# Reshaping a minibinder for an RIIa domain-containing protein

Our target is an RIIa domain-containing protein from Teleostei.

Target sequence: MAEDSGLEKPDTGALSPEQQEKLRQFKIKTRIANEMYMRAHPEVEILLSDFLRDVFLNKPTNISEFAADHFNDPDLPRKIQAKVKDSGSMKI

Starting minibinder: SSFSPEEREKAYEMLRPVLEQYLGEERAEEIIEAAKKSGDISAIFRAAAAILSPVIKKVLREAGYFDDMSEEEAERVVRRIVELILRKIRRLLQ

Co-folded model of the target and the binder:
């Protein structure tokens, strides 16, 4: 059964094409600014994203034990610092 | 009390983006300035914990990791993960 509440035109349907493009550019610029700020100080983001990526890739059955093993890895600080250096140094 | 002034400044800068993203620039600066005045960075780590906990809980719950556990057990798991993350951040300061 079709539901009218389920009918959704693109959320830009009330905007002109020019306004839609300006909104899209604003969203892109905002995302870029946030990412640049996080890149300058990336350690928290890297620790969190690295863990969550590991969880999604490995699909552990015991998340608590997996987290302990992940963060107790003695090489983790070096790995994180290497990722910080790579994200900040760029290939320039 | 266990961090040098240089290590404290590094902590402010490492945690500032997370605080700003989730609390806004004004509130993040209030927390950091209070920590600077007291010389105690515990408040910024507590604020970071409060921010990270619901993010981690939501992601792991949506992935199904809490489907077979009580809310209390899920909260303990999230708290441990956040503690592990923040412990690693502290080690990066030193």
């Amino acid at each position: 059964m079709a539901e009218d509440s389920g009918l959704e035109k693109p959320d830009t349907g009330a905007l002109s094409p020019e306004q839609q493009e300006k909104l899209r550019q604003f969203k892109i610029k905002t995302r870029i600014a946030n990412e640049m700020y996080m890149r300058a100080h990336p350690e928290v983001e890297i620790l969190l994203s690295d863990f969550l990526r590991d969880v999604f890739l490995n699909k552990p059955t015991n998340i608590s034990e997996f987290a302990a093993d992940h963060f107790n890895d003695p090489d983790l600080p070096r790995k994180i610092q290497a990722k910080v250096k790579d994200s900040g140094s760029m290939k320039i | 009390s266990s961090f040098s002034p240089e290590e404290r400044e590094k902590a402010y800068e490492m945690l500032r983006p997370v605080l700003e993203q989730y609390l806004g620039e004004e509130r993040a600066e209030e927390i950091i300035e209070a920590a600077k005045k007291s010389g105690d960075i515990s408040a910024i780590f507590r604020a970071a914990a409060a921010i990270l906990s619901p993010v981690i809980k939501k992601v792991l719950r949506e992935a199904g990791y809490f489907d077979d556990m009580s809310e209390e057990e899920a909260e303990r798991v999230v708290r441990r993960i956040v503690e592990l993350i923040l412990r690693k951040i502290r080690r990066l300061l030193q």

Every structure here is computed, and every effect on binding is a call based on how a prediction model judges the interface, with nothing measured.

## 1. E20V and Y65L

Introducing E20V and Y65L is predicted to lower binding. In our starting binder, Glu20 has no steady partner, while Tyr65 reaches from a loop to the target's Val55, Pro60 and Ile63. The mutant cannot be placed reliably, so contacts cannot tell us which swap is responsible. The start remains our incumbent, the best design so far.

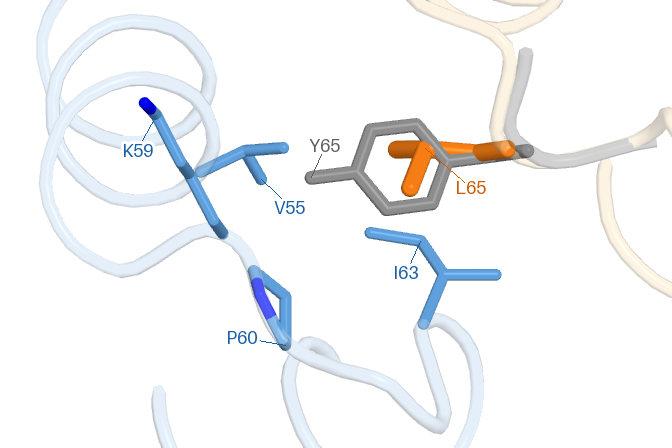
Y65L laid onto the earlier pose, with the old side chain gray, the new one orange and target Val55, Lys59, Pro60 and Ile63 blue. Only one of the repeated predictions is pictured each time, with dashes for its possible hydrogen bonds; only those that persist from model to model count as bonds in the text.

## 2. E20K and L84A

For E20K with L84A, the prediction is unfavorable. The binder's Leu84, on helix 4, lies against target Ala67 and Phe71. Alanine would plausibly leave that nonpolar patch uncovered, but we have a second swap and no dependable pose, so that is only an inference.

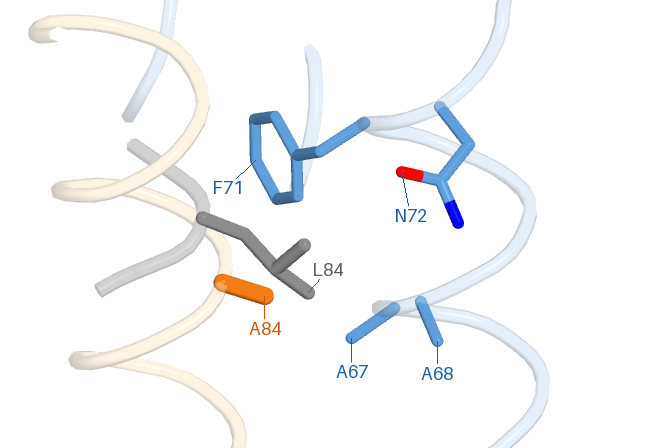
L84A beside target Ala67, Ala68, Phe71 and Asn72.

## 3. E20F and I89V

Swapping in E20F and I89V is expected to give us a stronger binder. On helix 1, the new Phe20 just brushes target Asn34. On helix 4, Ile89 rests against target Val44 and Leu47, which the shorter valine only grazes. These light contacts don't explain the gain, and we cannot credit either swap alone. Both go forward in the new incumbent.

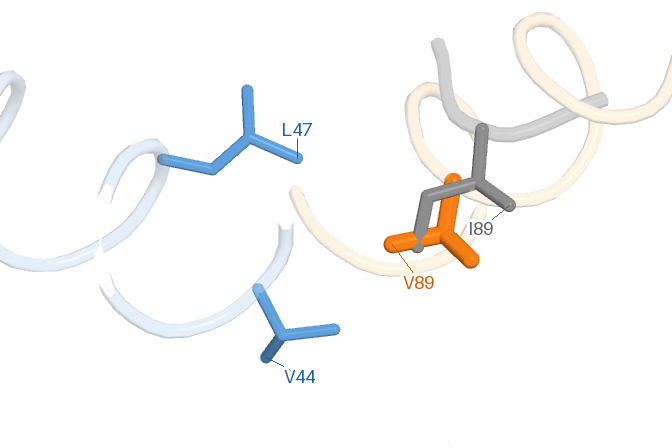
I89V beside target Val44 and Leu47.

## 4. I81V and L84D

With I81V and L84D in place, predicted binding is far weaker than for the incumbent. The binder's Ile81 covers target Phe51 and Ala67, and its Leu84 covers Ala67, Ala68 and Phe71. The mutant has no trustworthy pose. Burying aspartate's charge on such a greasy surface is probably costly, and trimming Ile81 may add to the loss.

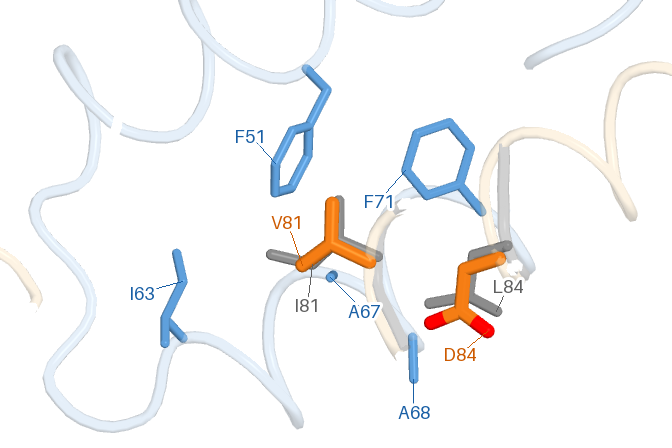
I81V and L84D laid onto the earlier pose, near target Phe51, Ala67, Ala68 and Phe71.

## 5. E6A, I85L and K88A

Relative to the incumbent, E6A, I85L and K88A greatly strengthen the modelled association. Binder position 6 has no lasting contact before or after, so let's look at helix 4. Where Ile85 meets only target Phe71, leucine, which branches farther from the backbone, also reaches Leu47 and Leu48.

The binder's Lys88 lies against target Leu47 and Leu76 and hydrogen-bonds to the backbone of Phe71; alanine keeps only Leu47. But now the binder's Arg91 hydrogen-bonds to the target backbone at Phe71, Asp73 and Pro74. Perhaps removing lysine makes room for arginine, whose broad tip can serve several carbonyls at once. Meanwhile, binder Pro17 leaves target Tyr37. No swap is isolated here, and we carry all three forward.

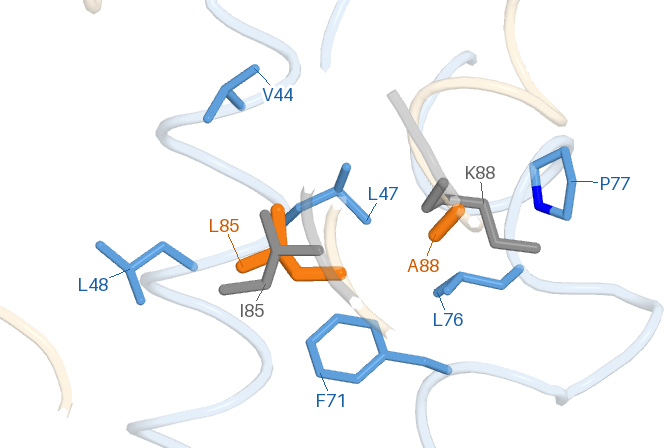
I85L and K88A among target Leu47, Leu48, Phe71 and Leu76.

## 6. L52I, R91Y and L92M

Introduced into the incumbent, L52I, R91Y and L92M produce no net change in predicted binding. Binder position 52 skims target Val44 and Leu48 either way, and flexible Met92 keeps leucine's hold on target Glu43, Pro77, Ile80 and Gln81. Notice that Tyr91 gives up arginine's hydrogen bonds, and binder Ala88 leaves target Leu47. Those bonds may be dispensable, or another swap may compensate. We keep the incumbent.

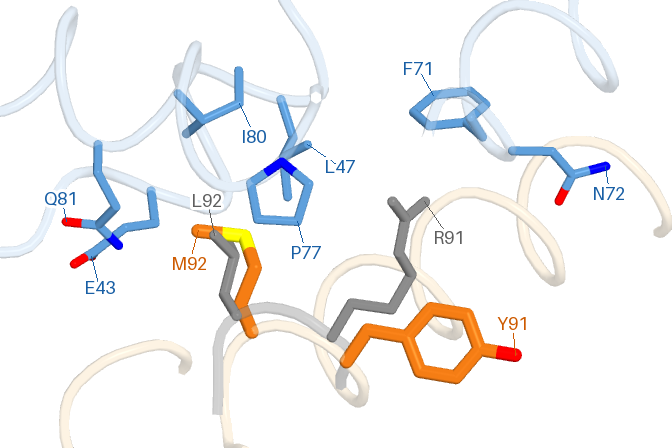
L92M and R91Y near target Glu43, Phe71, Pro77, Ile80 and Gln81.

## 7. L52M, L85V and L92V

Introducing L52M, L85V and L92V is predicted to lower binding sharply. The binder's Met52 keeps the same faint contacts, but both valines fall short. Val85 retains target Phe71 and loses Leu47 and Leu48; Val92 retains target Glu43 and Pro77 and loses Ile80 and Gln81. Lost reach is a likely cause, and valine also suits a helix less well than leucine.

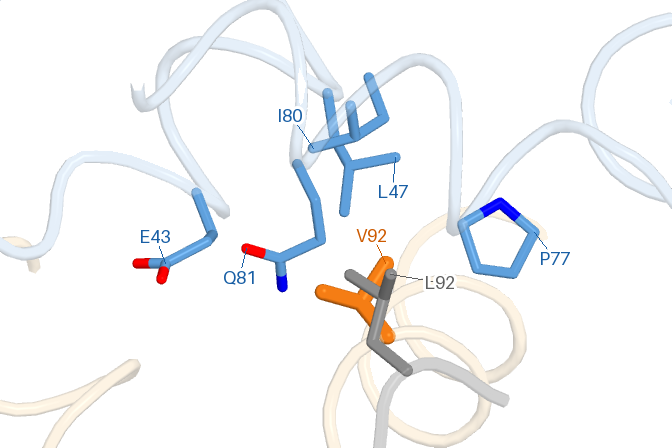
L92V beside target Glu43, Pro77, Ile80 and Gln81.

## 8. Q21L and V77T

For Q21L with V77T, the computed verdict is essentially no effect. Binder position 21 trades a glancing contact with target Met38 for one with Asn34. Val77 grazes target Ile63 and Ser64, and threonine only Ile63. Elsewhere, binder Pro17 regains target Tyr37, while binder Tyr65 loses target Ile63. Both swaps seem peripheral, and neither is kept.

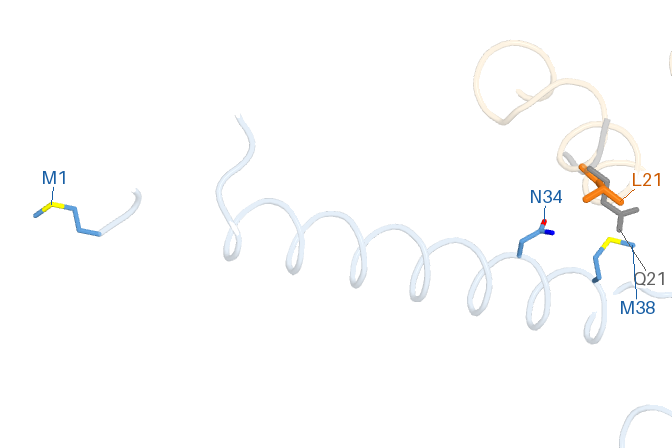
Q21L near target Met1, Asn34 and Met38.

## 9. K10A and R80M

Swapping in K10A and R80M is expected to leave a binder about as good as the incumbent. Neither original side chain steadily engages the target, and nor does Ala10. The new Met80 settles against target Ser64, while binder Arg16 loses its packing against target Tyr37. So an added contact need not bring a gain, and the incumbent stays.

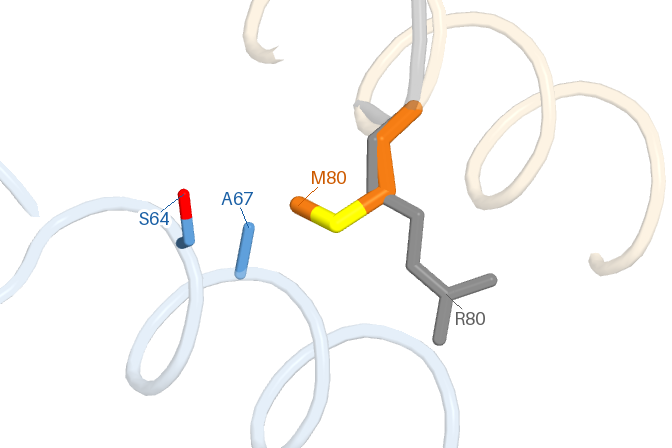
R80M near target Ser64 and Ala67, with the old binder laid onto the new pose.

## 10. M14R and I56S

With M14R and I56S in place, modelled binding is much weaker. Met14 lies against target Glu43, and Ile56, on helix 3, against target Leu48; neither replacement holds a contact. You might expect arginine to pair with that glutamate, but the pose shifts, and binder Glu13, Arg16 and Val18 lose their packing against target His41, Tyr37 and Val44, respectively. One or both original side chains probably help seat the binder.

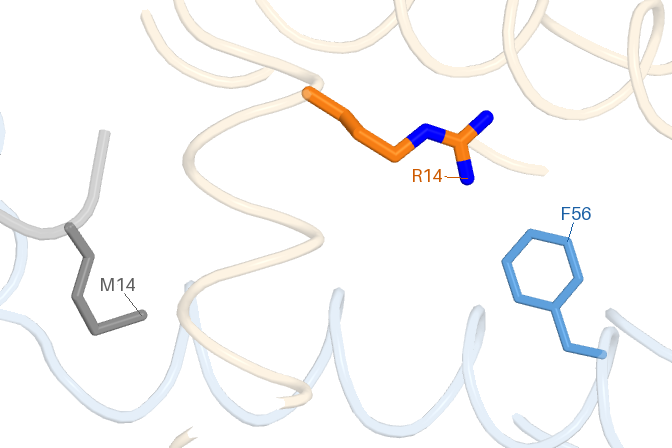
M14R with target Phe56, the old binder laid onto the new pose.

## 11. R16Q, V77E and R80I

Relative to the incumbent, R16Q, V77E and R80I hardly alter the predicted association. Gln16 stays against target Tyr37 but lacks arginine's hydrogen bond. Glu77 replaces valine's faint contacts with a hydrogen bond to target Ser64, which Ile80 now brushes. With small packing changes elsewhere, the gains and losses may simply cancel, and we keep none of these swaps.

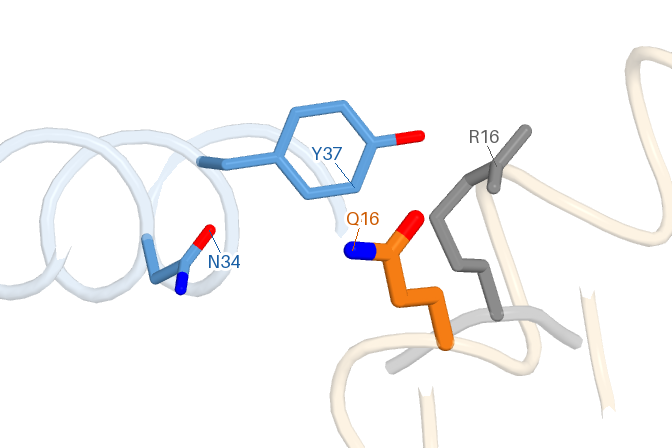
R16Q beside target Asn34 and Tyr37.

## 12. F20D and V59D

Introduced into the incumbent, F20D and V59D produce no net change in computed binding. Asp20 loses phenylalanine's contact with target Met38, and Asp59 keeps target Leu52 but loses Phe56. Binder Arg16 also stops packing against target Tyr37. The contacts don't explain this tolerance, though both charges may remain within reach of water. The incumbent stands.

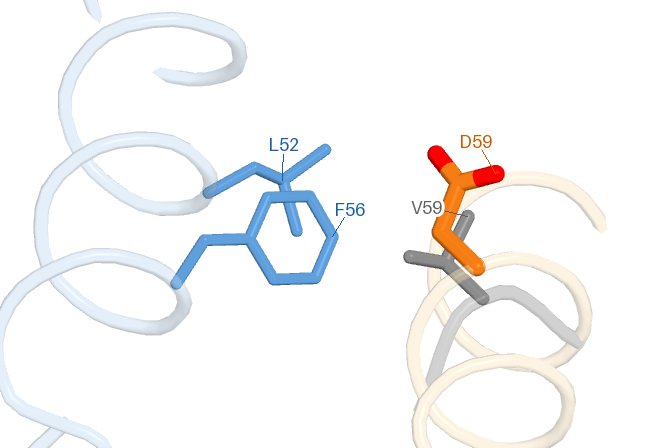
V59D beside target Leu52 and Phe56.

## 13. P17W, Y65V and L92Y

Introducing P17W, Y65V and L92Y is predicted to cut binding severely. Trp17 loses proline's contact with target Met38, Val65 keeps only target Ile63 of tyrosine's partners, and Tyr92 misses target Ile80. Binder Ile81, Ala88 and Arg91 shed contacts too, and new packing elsewhere apparently cannot compensate. Poor shape matching seems likely, though we cannot single out a swap.

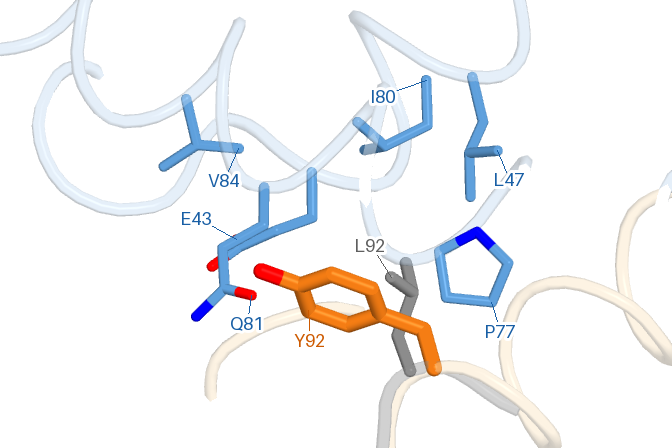
L92Y near target Glu43, Pro77, Ile80 and Gln81.

## 14. F20I, L84G and L92W

For F20I, L84G and L92W, the prediction is strongly unfavorable. Ile20 leaves target Met38 and skims Asn34, while Trp92 keeps all of leucine's partners. Gly84, however, loses target Ala67 and Ala68 and scarcely reaches Phe71, and nearby binder Ala88 and Arg91 lose contacts. Glycine is our main suspect, since it removes a side chain and tends to loosen helices.

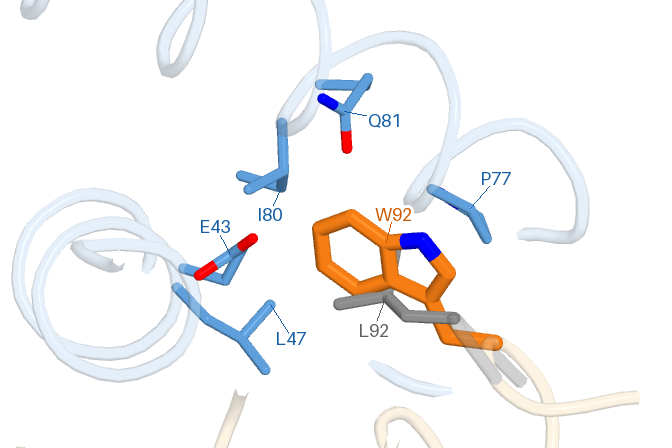
L92W near target Glu43, Pro77, Ile80 and Gln81.

## 15. F20W and Y65L

Swapping in F20W and Y65L is expected to leave an equally good binder. Trp20 rests on target Asn34 instead of Met38, and Leu65 keeps target Val55 but loses Pro60 and Ile63. Binder Pro17 and Ala63 pick up target Tyr37 and Phe56, while binder Leu85 loses target Leu47. Y65L, which we met in the first mutant, is thus tolerated in this setting, although the incumbent remains.

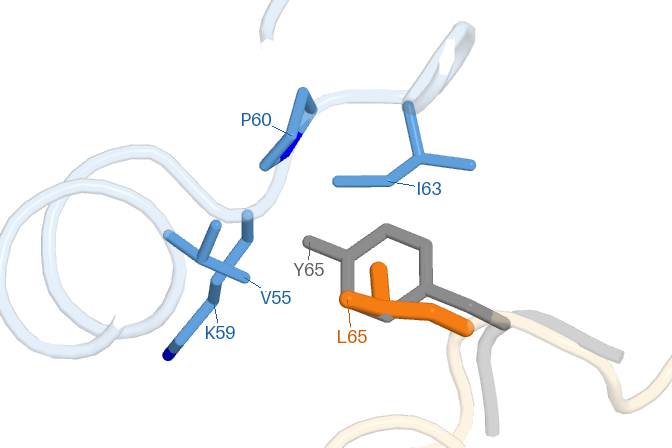
Y65L beside target Val55, Lys59, Pro60 and Ile63.

## 16. L84V, A88E and R91Y

With L84V, A88E and R91Y in place, predicted binding is far weaker, and no reliable pose emerges. We have seen R91Y tolerated, so suspicion falls on the others. Valine would cover less of target Ala67, Ala68 and Phe71, and glutamate would bring bulk and charge to where alanine meets target Leu47.

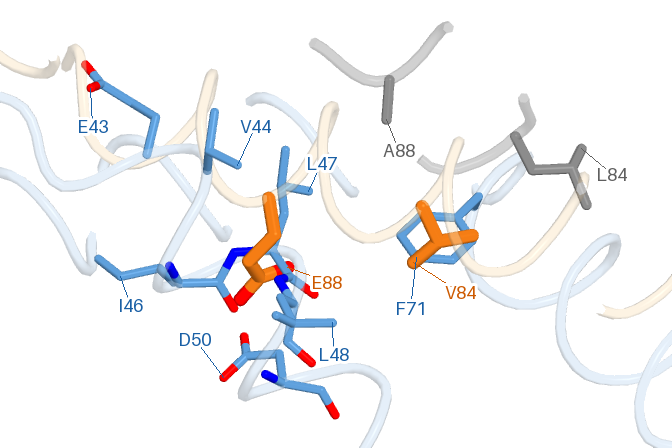
L84V and A88E laid onto the earlier pose, near target Leu47, Asp50 and Phe71.

## What this target wants

Our best design is mutant 5, which carries E6A, E20F, I85L, K88A and I89V. Its interface is confidently modelled, and it is predicted to bind far better than the start.

Final sequence: SSFSPAEREKAYEMLRPVLFQYLGEERAEEIIEAAKKSGDISAIFRAAAAILSPVIKKVLREAGYFDDMSEEEAERVVRRIVELLLRAVRRLLQ

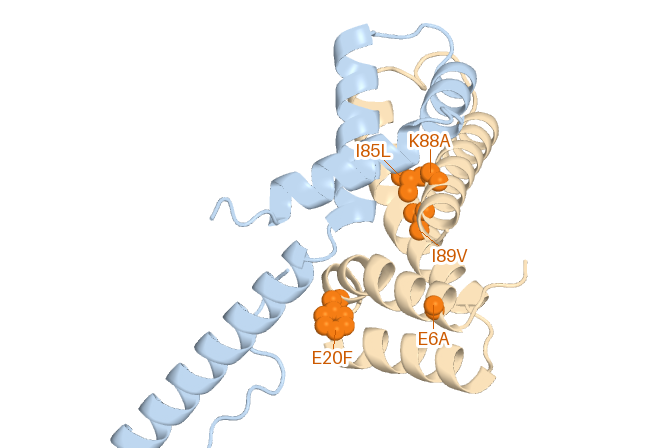
The final complex, with the target pale blue, the binder pale orange and side chains that differ from the start as orange spheres.

The predictions favor a nonpolar face on binder helix 4, with Ile81, Leu84 and Leu85 covering the target around Leu47, Leu48, Phe51, Ala67 and Phe71. They favor a small alanine at binder position 88 and leucine or methionine at 92. The binder's Arg91 adds hydrogen bonds to the target backbone but appears replaceable. On the other helices, Met14 and Ile56 look worth keeping, while positions 16, 20, 21, 59, 77 and 80 accept varied chemistry, and 65 takes tyrosine or leucine.

Because the swaps come in groups, the warnings are inferences. Still, every mutant that replaces binder Leu84 fares worse, and the predictions steer us away from shortening the leucines at 84, 85 and 92, or putting acidic side chains at 84 and 88.